The target is a restriction endonuclease domain-containing protein from Acidobacteriota, or possibly one domain of it.

Target sequence: MKKFEEVLALYRRHGWQLARVLMSEESRGGLPQSVGVGADLFGDVPVNESVVDAMWFRREAQEGREAWELRLVGDPPFALLEVFEPDEAEEDREDVRREMEARLRERAAPPA

Starting nanobody, numbered sequentially along the chain: QVQLQESGGGLVQAGGSLRLSCAASGNISSIREIGWYRQAPGKEREFVAAIYNNGVIFYADSVKGRFTISRDNAKNTVYLQMNSLKPEDTAVYYCASGLTDYWGQGTQVTVSS

A model of the two together, with the target as the first chain:
């Protein structure tokens, strides 16, 4: 949770808005259920189970474009960026975001 | 480590122009993007513009059409060209690397009416 807080604070300082959280079972299972983990830090943002700890951020860009960045929660810093045009269908955007998550998982996977 | 140093700030009349520079040194291969931010007295710091290594450029709506961000790779320098300046553009301008959270010390821009 501390690393999630640090990443969130960093991105907010740079004008990004938290959109989604990906949380591993290990990160989630290491916290007491009675503490109310995630709710105070992430507000109403969706928290989904994943094999990696990561956060999605979004920011408006010029001419109706929208930037989405997927940041690995960990060291060393790593992130993937995609910019969507205003006329792209949401299904197509979600396909791209799914591909970005797959790329992040490959980066974070243990060596074979 | 990366060091970022802003320059080019100053006093200018409304409608005028200024160009800010952000010189990067140190382990610059670790920089994915350079952004410009500004903070007026008593206000929160706000995003102005950013340029990524892949050429993607972002502007805040408040500066779109007036400000232009660019990069000179030979000098490891990012520029912010500010045209049609307004008194509300008065602020300390910072450059920063978002992924690694390196910040310059800031340069003052003052736009008089």
């Amino acid at each position: 949770m501390k690393k999630f807080e640090e990443v969130l604070a960093l991105y907010r300082r740079h004008g990004w808005q938290l959109a989604r959280v990906l949380m591993s079972e290990e990160s989630r299972g290491g916290l007491p259920q009675s503490v109310g983990v995630g709710a105070d830090l992430f507000g109403d943002v969706p928290v989904n189970e994943s094999v990696v700890d990561a956060m999605w951020f979004r920011r408006e860009a010029q001419e109706g474009r929208e930037a989405w960045e997927l940041r690995l929660v960990g060291d060393p810093p790593f992130a993937l960026l995609e910019v969507f045009e205003p006329d792209e269908a949401e299904e197509d955007r979600e396909d791209v975001r799914r591909e970005m998550e797959a790329r992040l998982r490959e980066r974070a996977a243990p060596p074979a | 480590q990366v060091q970022l140093q802003e320059s080019g700030g100053g006093l200018v009349q409304a409608g005028g122009s200024l160009r800010l520079s952000c010189a990067a040194s140190g382990n610059i291969s670790s920089i994915r993007e350079i952004g410009w931010y500004r903070q007026a007295p008593g206000k929160e710091r706000e995003f102005v513009a950013a340029i990524y290594n892949n050429g993607v450029i972002f502007y805040a709506d408040s500066v779109k059409g007036r400000f232009t961000i660019s990069r000179d790779n030979a000098k490891n320098t990012v520029y912010l060209q500010m045209n049609s300046l307004k008194p509300e553009d008065t602020a300390v301008y910072y450059c920063a690397s978002g992924l690694t959270d390196y910040w310059g010390q800031g340069t003052q821009v003052t736009v008089s009416s």

Every structure and outcome here is a computed prediction of the interface, and none is a laboratory measurement.

The first step puts proline in place of the binder's Arg32, a CDR1 residue that forms a salt bridge with target Glu69. The variant scores below the starting design, which remains the parent sequence. No reliable binding pose is predicted. Proline cannot pair with a carboxylate and also restricts the backbone, and either effect could be responsible.

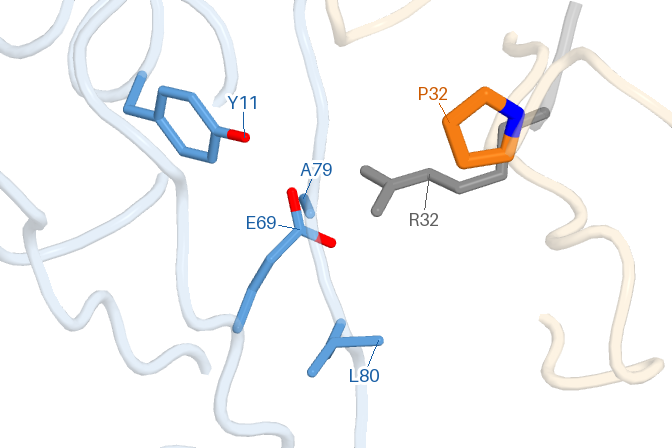
Proline in place of Arg32 near target Glu69 and Ala79, with the old side chain in gray, the new one in orange and target residues in blue. Here and below, any dashes link polar atoms that lie close in one sampled model; the description keeps to bonds found in a majority of the models.

Next comes leucine in place of Phe58, in CDR2, where the ring rests on target strand residues Ala61, Ala67 and Val83. The modelled interface improves greatly, and the variant becomes the parent sequence. Leu58 keeps the contacts with Ala61 and Val83. The binder's Tyr59 gains a hydrogen bond from its backbone to target Gln62, and its Leu99 reaches target Phe78, although its Tyr37 loses a bond to the backbone of target His14. A smaller nonpolar side chain probably lets CDR2 settle more comfortably against the strands.

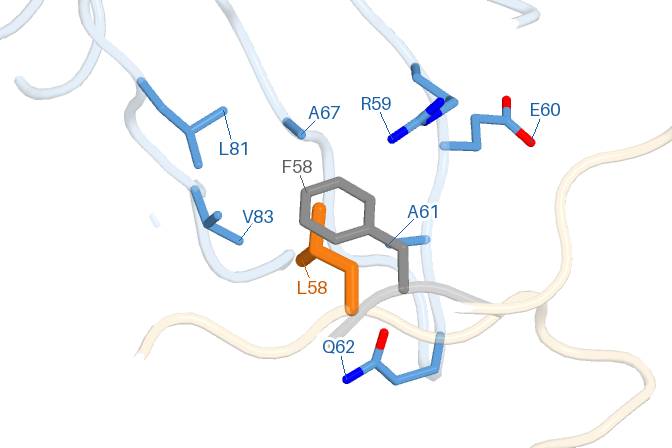
Leucine in place of Phe58, with target Ala61, Gln62, Ala67 and Val83.

Histidine in place of Leu58 then alters the same contact with target Ala61 and Val83. This design scores far below the parent sequence and is dropped. The model cannot place it on the target with confidence, plausibly because a flat, polar ring is a poor partner for two aliphatic side chains.

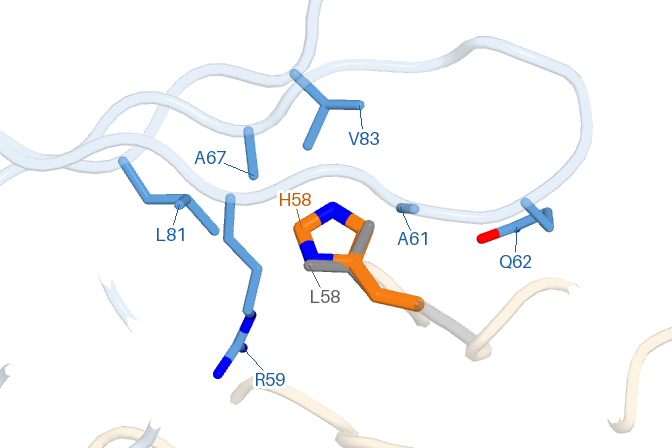
Histidine in place of Leu58, overlaid on the earlier pose beside target Ala61 and Val83.

In CDR3, the next change is leucine in place of Gly98, which only grazes Leu10 and His14 on a target helix. The modelled interface improves, and the change is carried forward. Leu98 lies against target Leu10, Tyr11, His14 and Trp16, while the binder's Leu99 loses contact with target Arg71. The new side chain appears to cover a largely aromatic patch that glycine leaves unfilled.

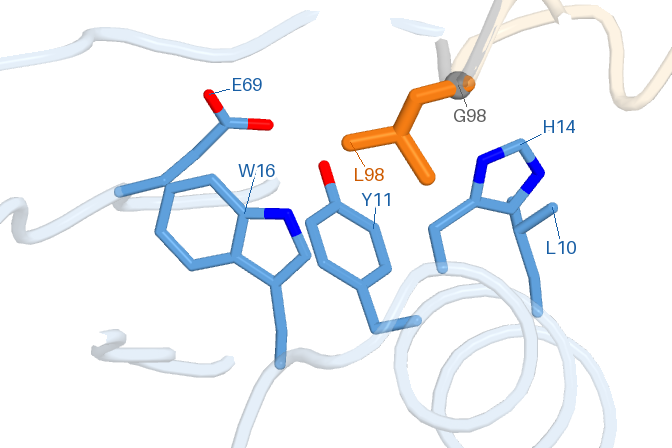
Leucine in place of Gly98, with target Leu10, Tyr11, His14 and Trp16.

One step combines threonine in place of Ile57, in CDR2, with isoleucine in place of Ser97, in CDR3. The old residues lie at the fringes of target Gln62 and His14, respectively. The pair scores above the parent sequence, and both changes are kept. The new residues stay just as peripheral. Elsewhere, the binder's Leu99 regains target Arg71, while its Val56 and Leu98 lose contact with target Leu81 and Leu10, respectively. These shifts do not explain the gain, and neither change can be credited alone.

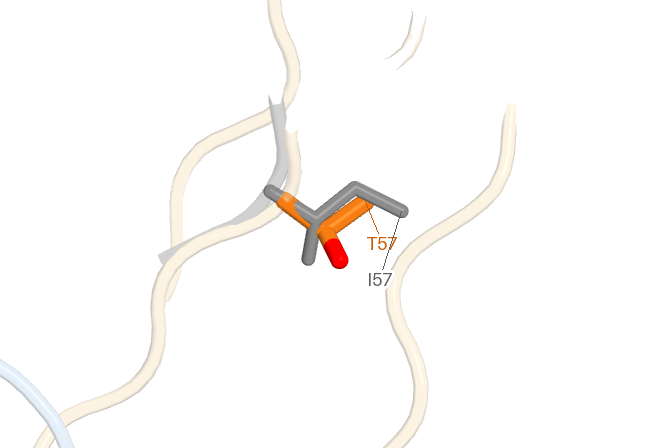
Threonine in place of Ile57, with no target residue near enough to be drawn.

Another paired step introduces alanine in place of Tyr59 and tyrosine in place of Asp101. In CDR2, Tyr59 lies against target Gln62 and hydrogen-bonds to it through its backbone. In CDR3, Asp101 touches target Leu10, forms a salt bridge with Arg13 and hydrogen-bonds to His14. The modelled interface deteriorates sharply, and both changes are discarded. No dependable pose emerges. Losing the charge pair, losing the ring against Gln62 or crowding the helix could each contribute.

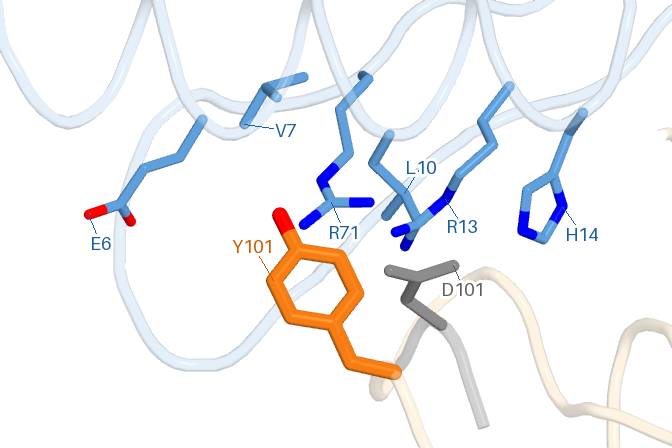
Tyrosine in place of Asp101, with target Leu10, Arg13 and His14.

Glycine in place of Ala96 removes a methyl group at the base of CDR3, where contact with target His14 is marginal. The result scores below the parent sequence, so alanine stays. Gly96 has no consistent contact with the target, and the binder's Tyr37 and Asp101 both lose their hydrogen bonds to His14. Its Leu58 also leaves target Ala61, though its Leu98 regains target Leu10. A more flexible loop base may hold the groups around His14 less precisely.

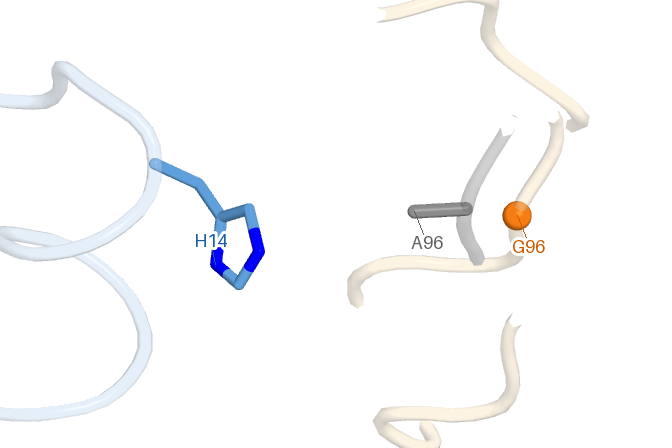
Glycine in place of Ala96, with target His14.

The following step places proline in place of Tyr52, a CDR2 residue that leans on Leu81 in a target strand. The variant falls far below the parent sequence and is set aside. Its position on the target is left uncertain. Proline lacks the reach of the aromatic ring and may also distort the strand leading into the loop.

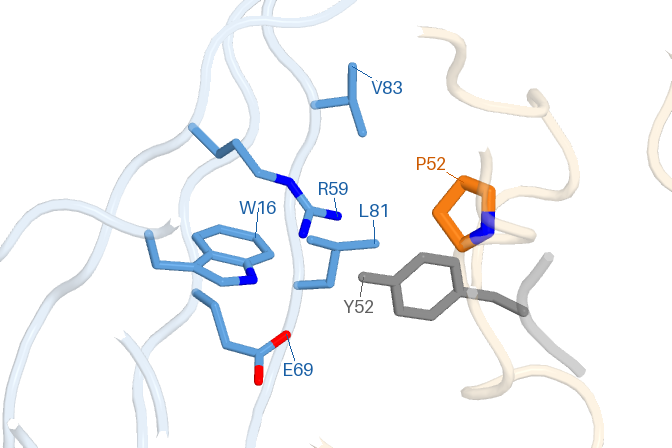
Proline in place of Tyr52, overlaid on the earlier pose near target Leu81.

Leucine in place of Ile97 changes the branching of a side chain that only skims target His14. The modelled interface deteriorates, and isoleucine is retained. Leu97 is equally peripheral, while the binder's Leu58 shifts from target Ala61 to Ala67 and its Leu98 picks up target Leu10. The contacts offer no clear cause, although isoleucine's preference for an extended backbone may help to support CDR3.

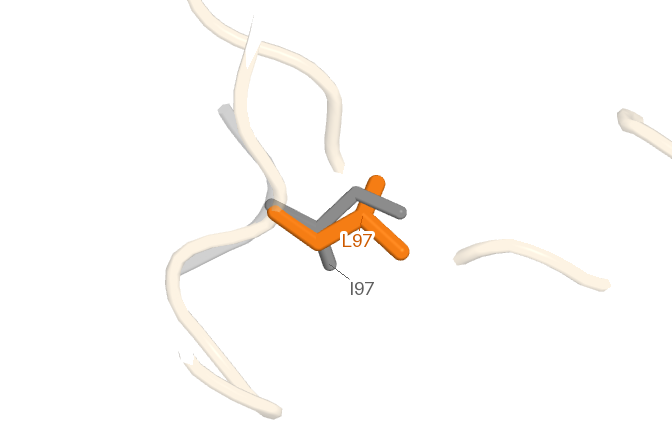
Leucine in place of Ile97, with no target residue within drawing range.

Proline in place of Arg32 now returns on the current parent sequence, in which the arginine still pairs with target Glu69. It scores far lower and is not adopted. Pro32 makes no lasting contact with the target. The changes accumulated in CDR2 and CDR3 apparently cannot offset the missing salt bridge or the constraint on CDR1.

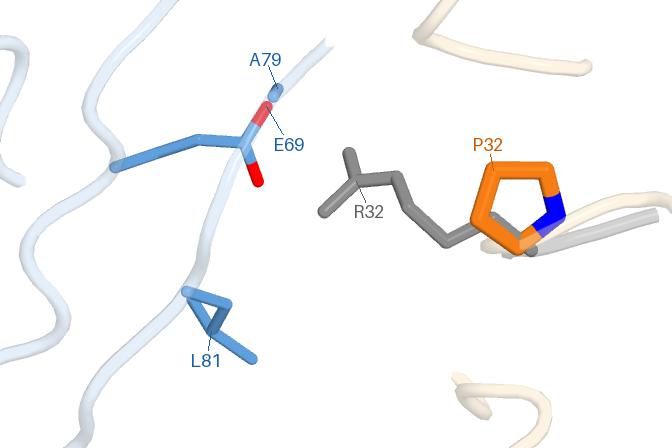
Proline in place of Arg32, with target Glu69, Ala79 and Leu81.

With proline in place of Leu98, the change falls on the side chain covering target Tyr11, His14 and Trp16. The modelled interface deteriorates severely, and the parent sequence stands. Pro98 touches only His14. The binder's Tyr37 loses its hydrogen bond to that residue, and its Leu99 loses target Arg71. Its Glu33 gains a salt bridge with target Arg59 but also approaches the like charge of target Glu69. Proline probably both uncovers the aromatic patch and bends CDR3 unfavorably.

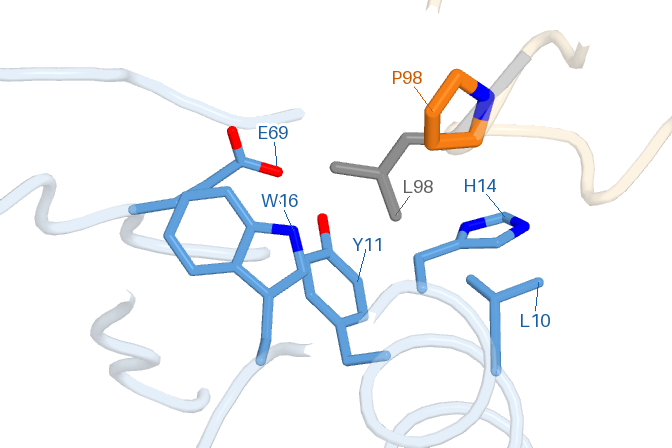
Proline in place of Leu98, with target Tyr11, His14 and Trp16.

Glycine in place of Leu98 restores the starting residue at the same site, opposite target Tyr11, His14 and Trp16. This variant scores below the parent sequence and is not kept. Gly98 merely brushes His14. The backbone of the binder's Ile97 gains a hydrogen bond to that histidine, but its Tyr37 and Asp101 lose theirs. The binder's Glu33 and Leu99 shift as they do with proline. Taken together, the variants at position 98 suggest that a sizable nonpolar side chain helps to seat CDR3.

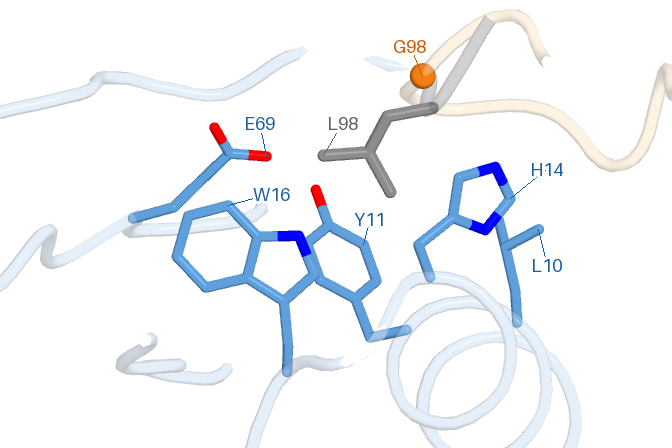
Glycine in place of Leu98, with target Tyr11, His14 and Trp16.

The next step pairs valine in place of Tyr52, which rests on target Leu81, with leucine in place of Ile97, at the edge of target His14. The modelled interface deteriorates steeply, and neither change is retained. Both new residues keep the old contacts. The binder's Arg32 gains a hydrogen bond to the backbone of target Ala79, but its Glu33 nears target Glu69 and its Leu58 leaves target Ala61. Because Leu97 alone costs less, valine probably adds to the loss, perhaps by covering less surface than tyrosine.

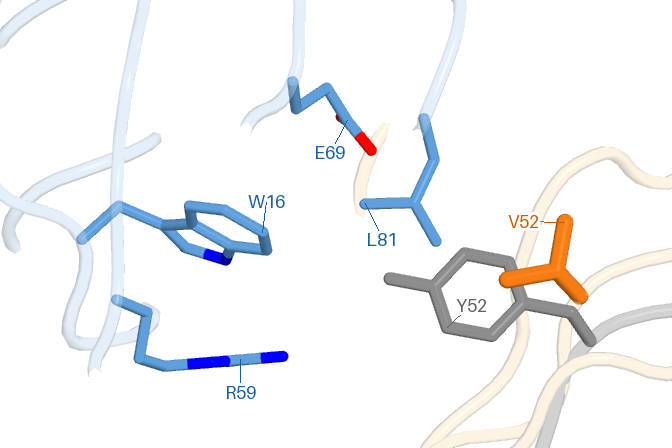
Valine in place of Tyr52, with target Arg59, Glu69 and Leu81.

Phenylalanine in place of Leu58 brings back the original ring where leucine meets target Ala61 and Val83. The design scores far below the parent sequence, which keeps leucine. Phe58 spreads over target Arg59, Ala61, Ala67 and Leu81, and the binder's Tyr52 gains a hydrogen bond to target Glu69. However, the backbone of the binder's Tyr59 loses its bonds to target Gln62, and its Asp61 loses one to the backbone of target Glu63. The ring seems to win its wider contact by displacing the neighboring stretch of the binder.

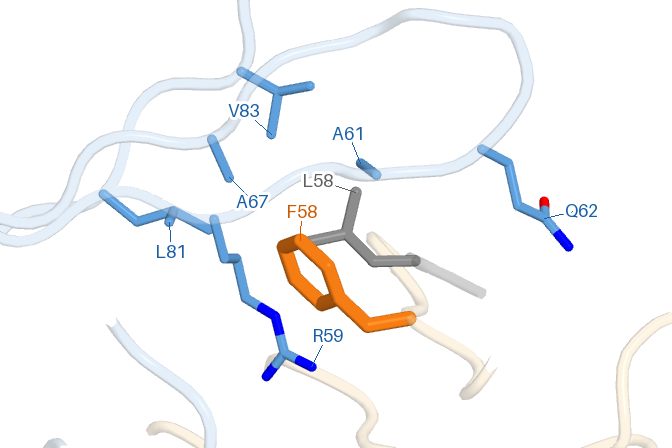
Phenylalanine in place of Leu58, with target Arg59, Ala61, Gln62, Ala67 and Leu81.

Lysine in place of Arg32, the partner of target Glu69, is then combined with proline in place of Ala96, which scarcely contacts target His14. The modelled interface deteriorates greatly, and the pair is rejected. The prediction settles on no trustworthy pose. Lysine keeps the charge but has a shorter reach, while proline could disrupt the base of CDR3, so this step does not show whether lysine alone would serve.

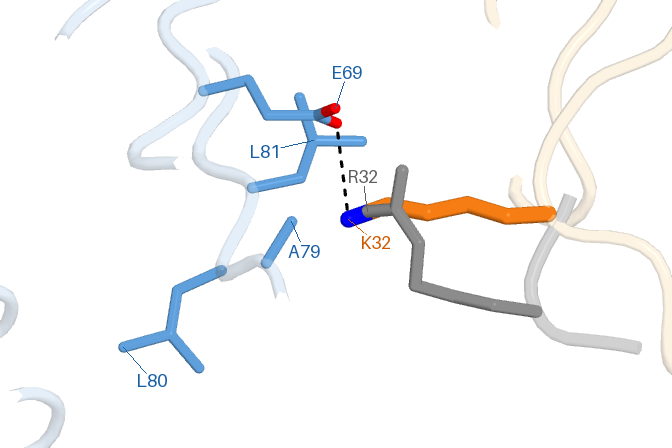
Lysine in place of Arg32, with target Glu69, Ala79 and Leu81.

Within CDR1, isoleucine in place of Ser30 accompanies glutamate in place of Arg32. The serine has no regular target contact, whereas the arginine forms the salt bridge with target Glu69. The variant scores far below the parent sequence and goes no further. Ile30 stays clear of the target, and Glu32 only grazes target Ala79. Reversing the charge opposite Glu69 is the likelier cause, although the two changes are not separated.

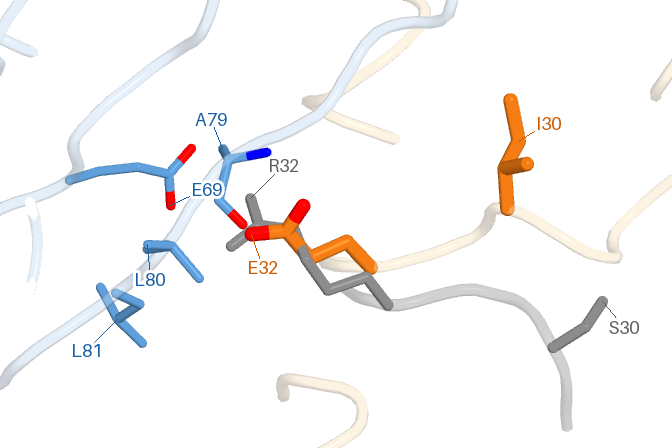
Glutamate in place of Arg32 and isoleucine in place of Ser30, with target Glu69 and Ala79.

Valine in place of Tyr52 is also tested alongside isoleucine in place of Leu99. The tyrosine contacts target Leu81, and the leucine lies on target Arg71, Pro77 and Phe78. The modelled interface deteriorates heavily, leaving the parent sequence unchanged. Val52 still reaches Leu81, and Ile99 keeps leucine's partners while adding target Ala79 and a hydrogen bond from its backbone to Arg71. The binder's Glu33 again pairs with target Arg59 while nearing Glu69. The added contacts do not account for the loss. Valine, common to two low-scoring pairs, is suspect but is never tested alone.

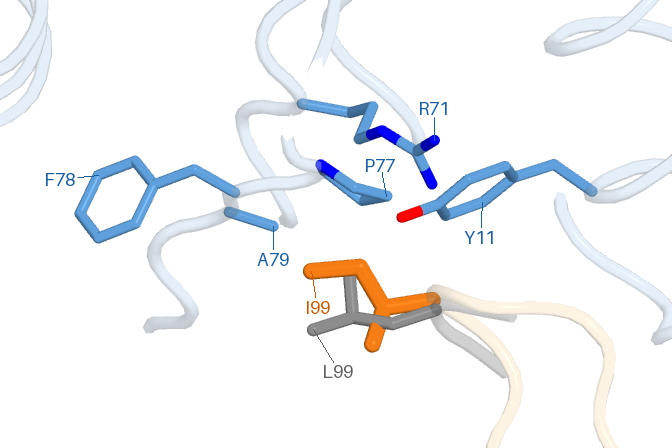
Isoleucine in place of Leu99, with target Arg71, Pro77, Phe78 and Ala79.

The best design overall carries threonine in place of Ile57, leucine in place of Phe58, isoleucine in place of Ser97 and leucine in place of Gly98. It scores far above the starting design, and its interface is predicted with confidence.

Final sequence: QVQLQESGGGLVQAGGSLRLSCAASGNISSIREIGWYRQAPGKEREFVAAIYNNGVTLYADSVKGRFTISRDNAKNTVYLQMNSLKPEDTAVYYCAILLTDYWGQGTQVTVSS

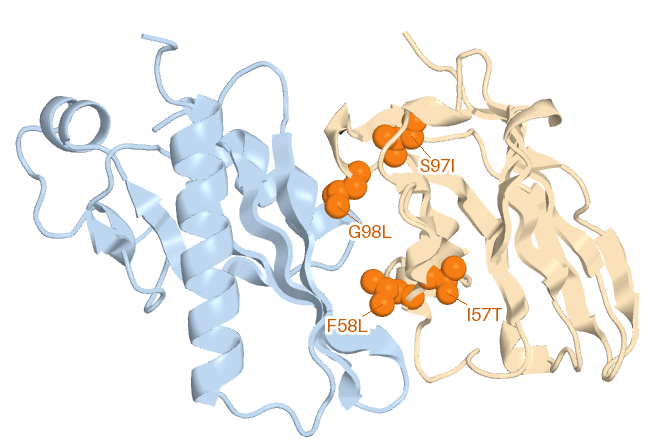
The final complex, with the target in pale blue, the binder in pale orange and the side chains that differ from the start as orange spheres.

Against this target, the predictions favor well-fitted nonpolar side chains flanked by complementary charges. The clearest preferences are for leucine at binder position 58, on target Ala61 and Val83, and leucine at 98, on target Tyr11, His14 and Trp16. They also favor keeping the binder's Arg32 opposite target Glu69 and its Tyr52 on target Leu81, with Ala96 and Ile97 probably supporting CDR3.

Other contacts are present in the best design but are not tested singly. The binder's Asp101 pairs with target Arg13 and joins its Tyr37 and Trp103 around target His14, and its Leu99 covers target Arg71, Pro77 and Phe78. Its Tyr59, Asp61 and Lys64 engage target Gln62 and Glu63, while its Phe47 rests on target Arg59.

The predictions disfavor phenylalanine or histidine at binder position 58, proline at 32, 52 or 98, glycine at 96 or 98, and leucine at 97. Paired changes also argue, less firmly, against an acid at 32 and valine at 52. A side chain that touches more of the target is not necessarily favored, especially when the hydrogen bonds beside it are lost.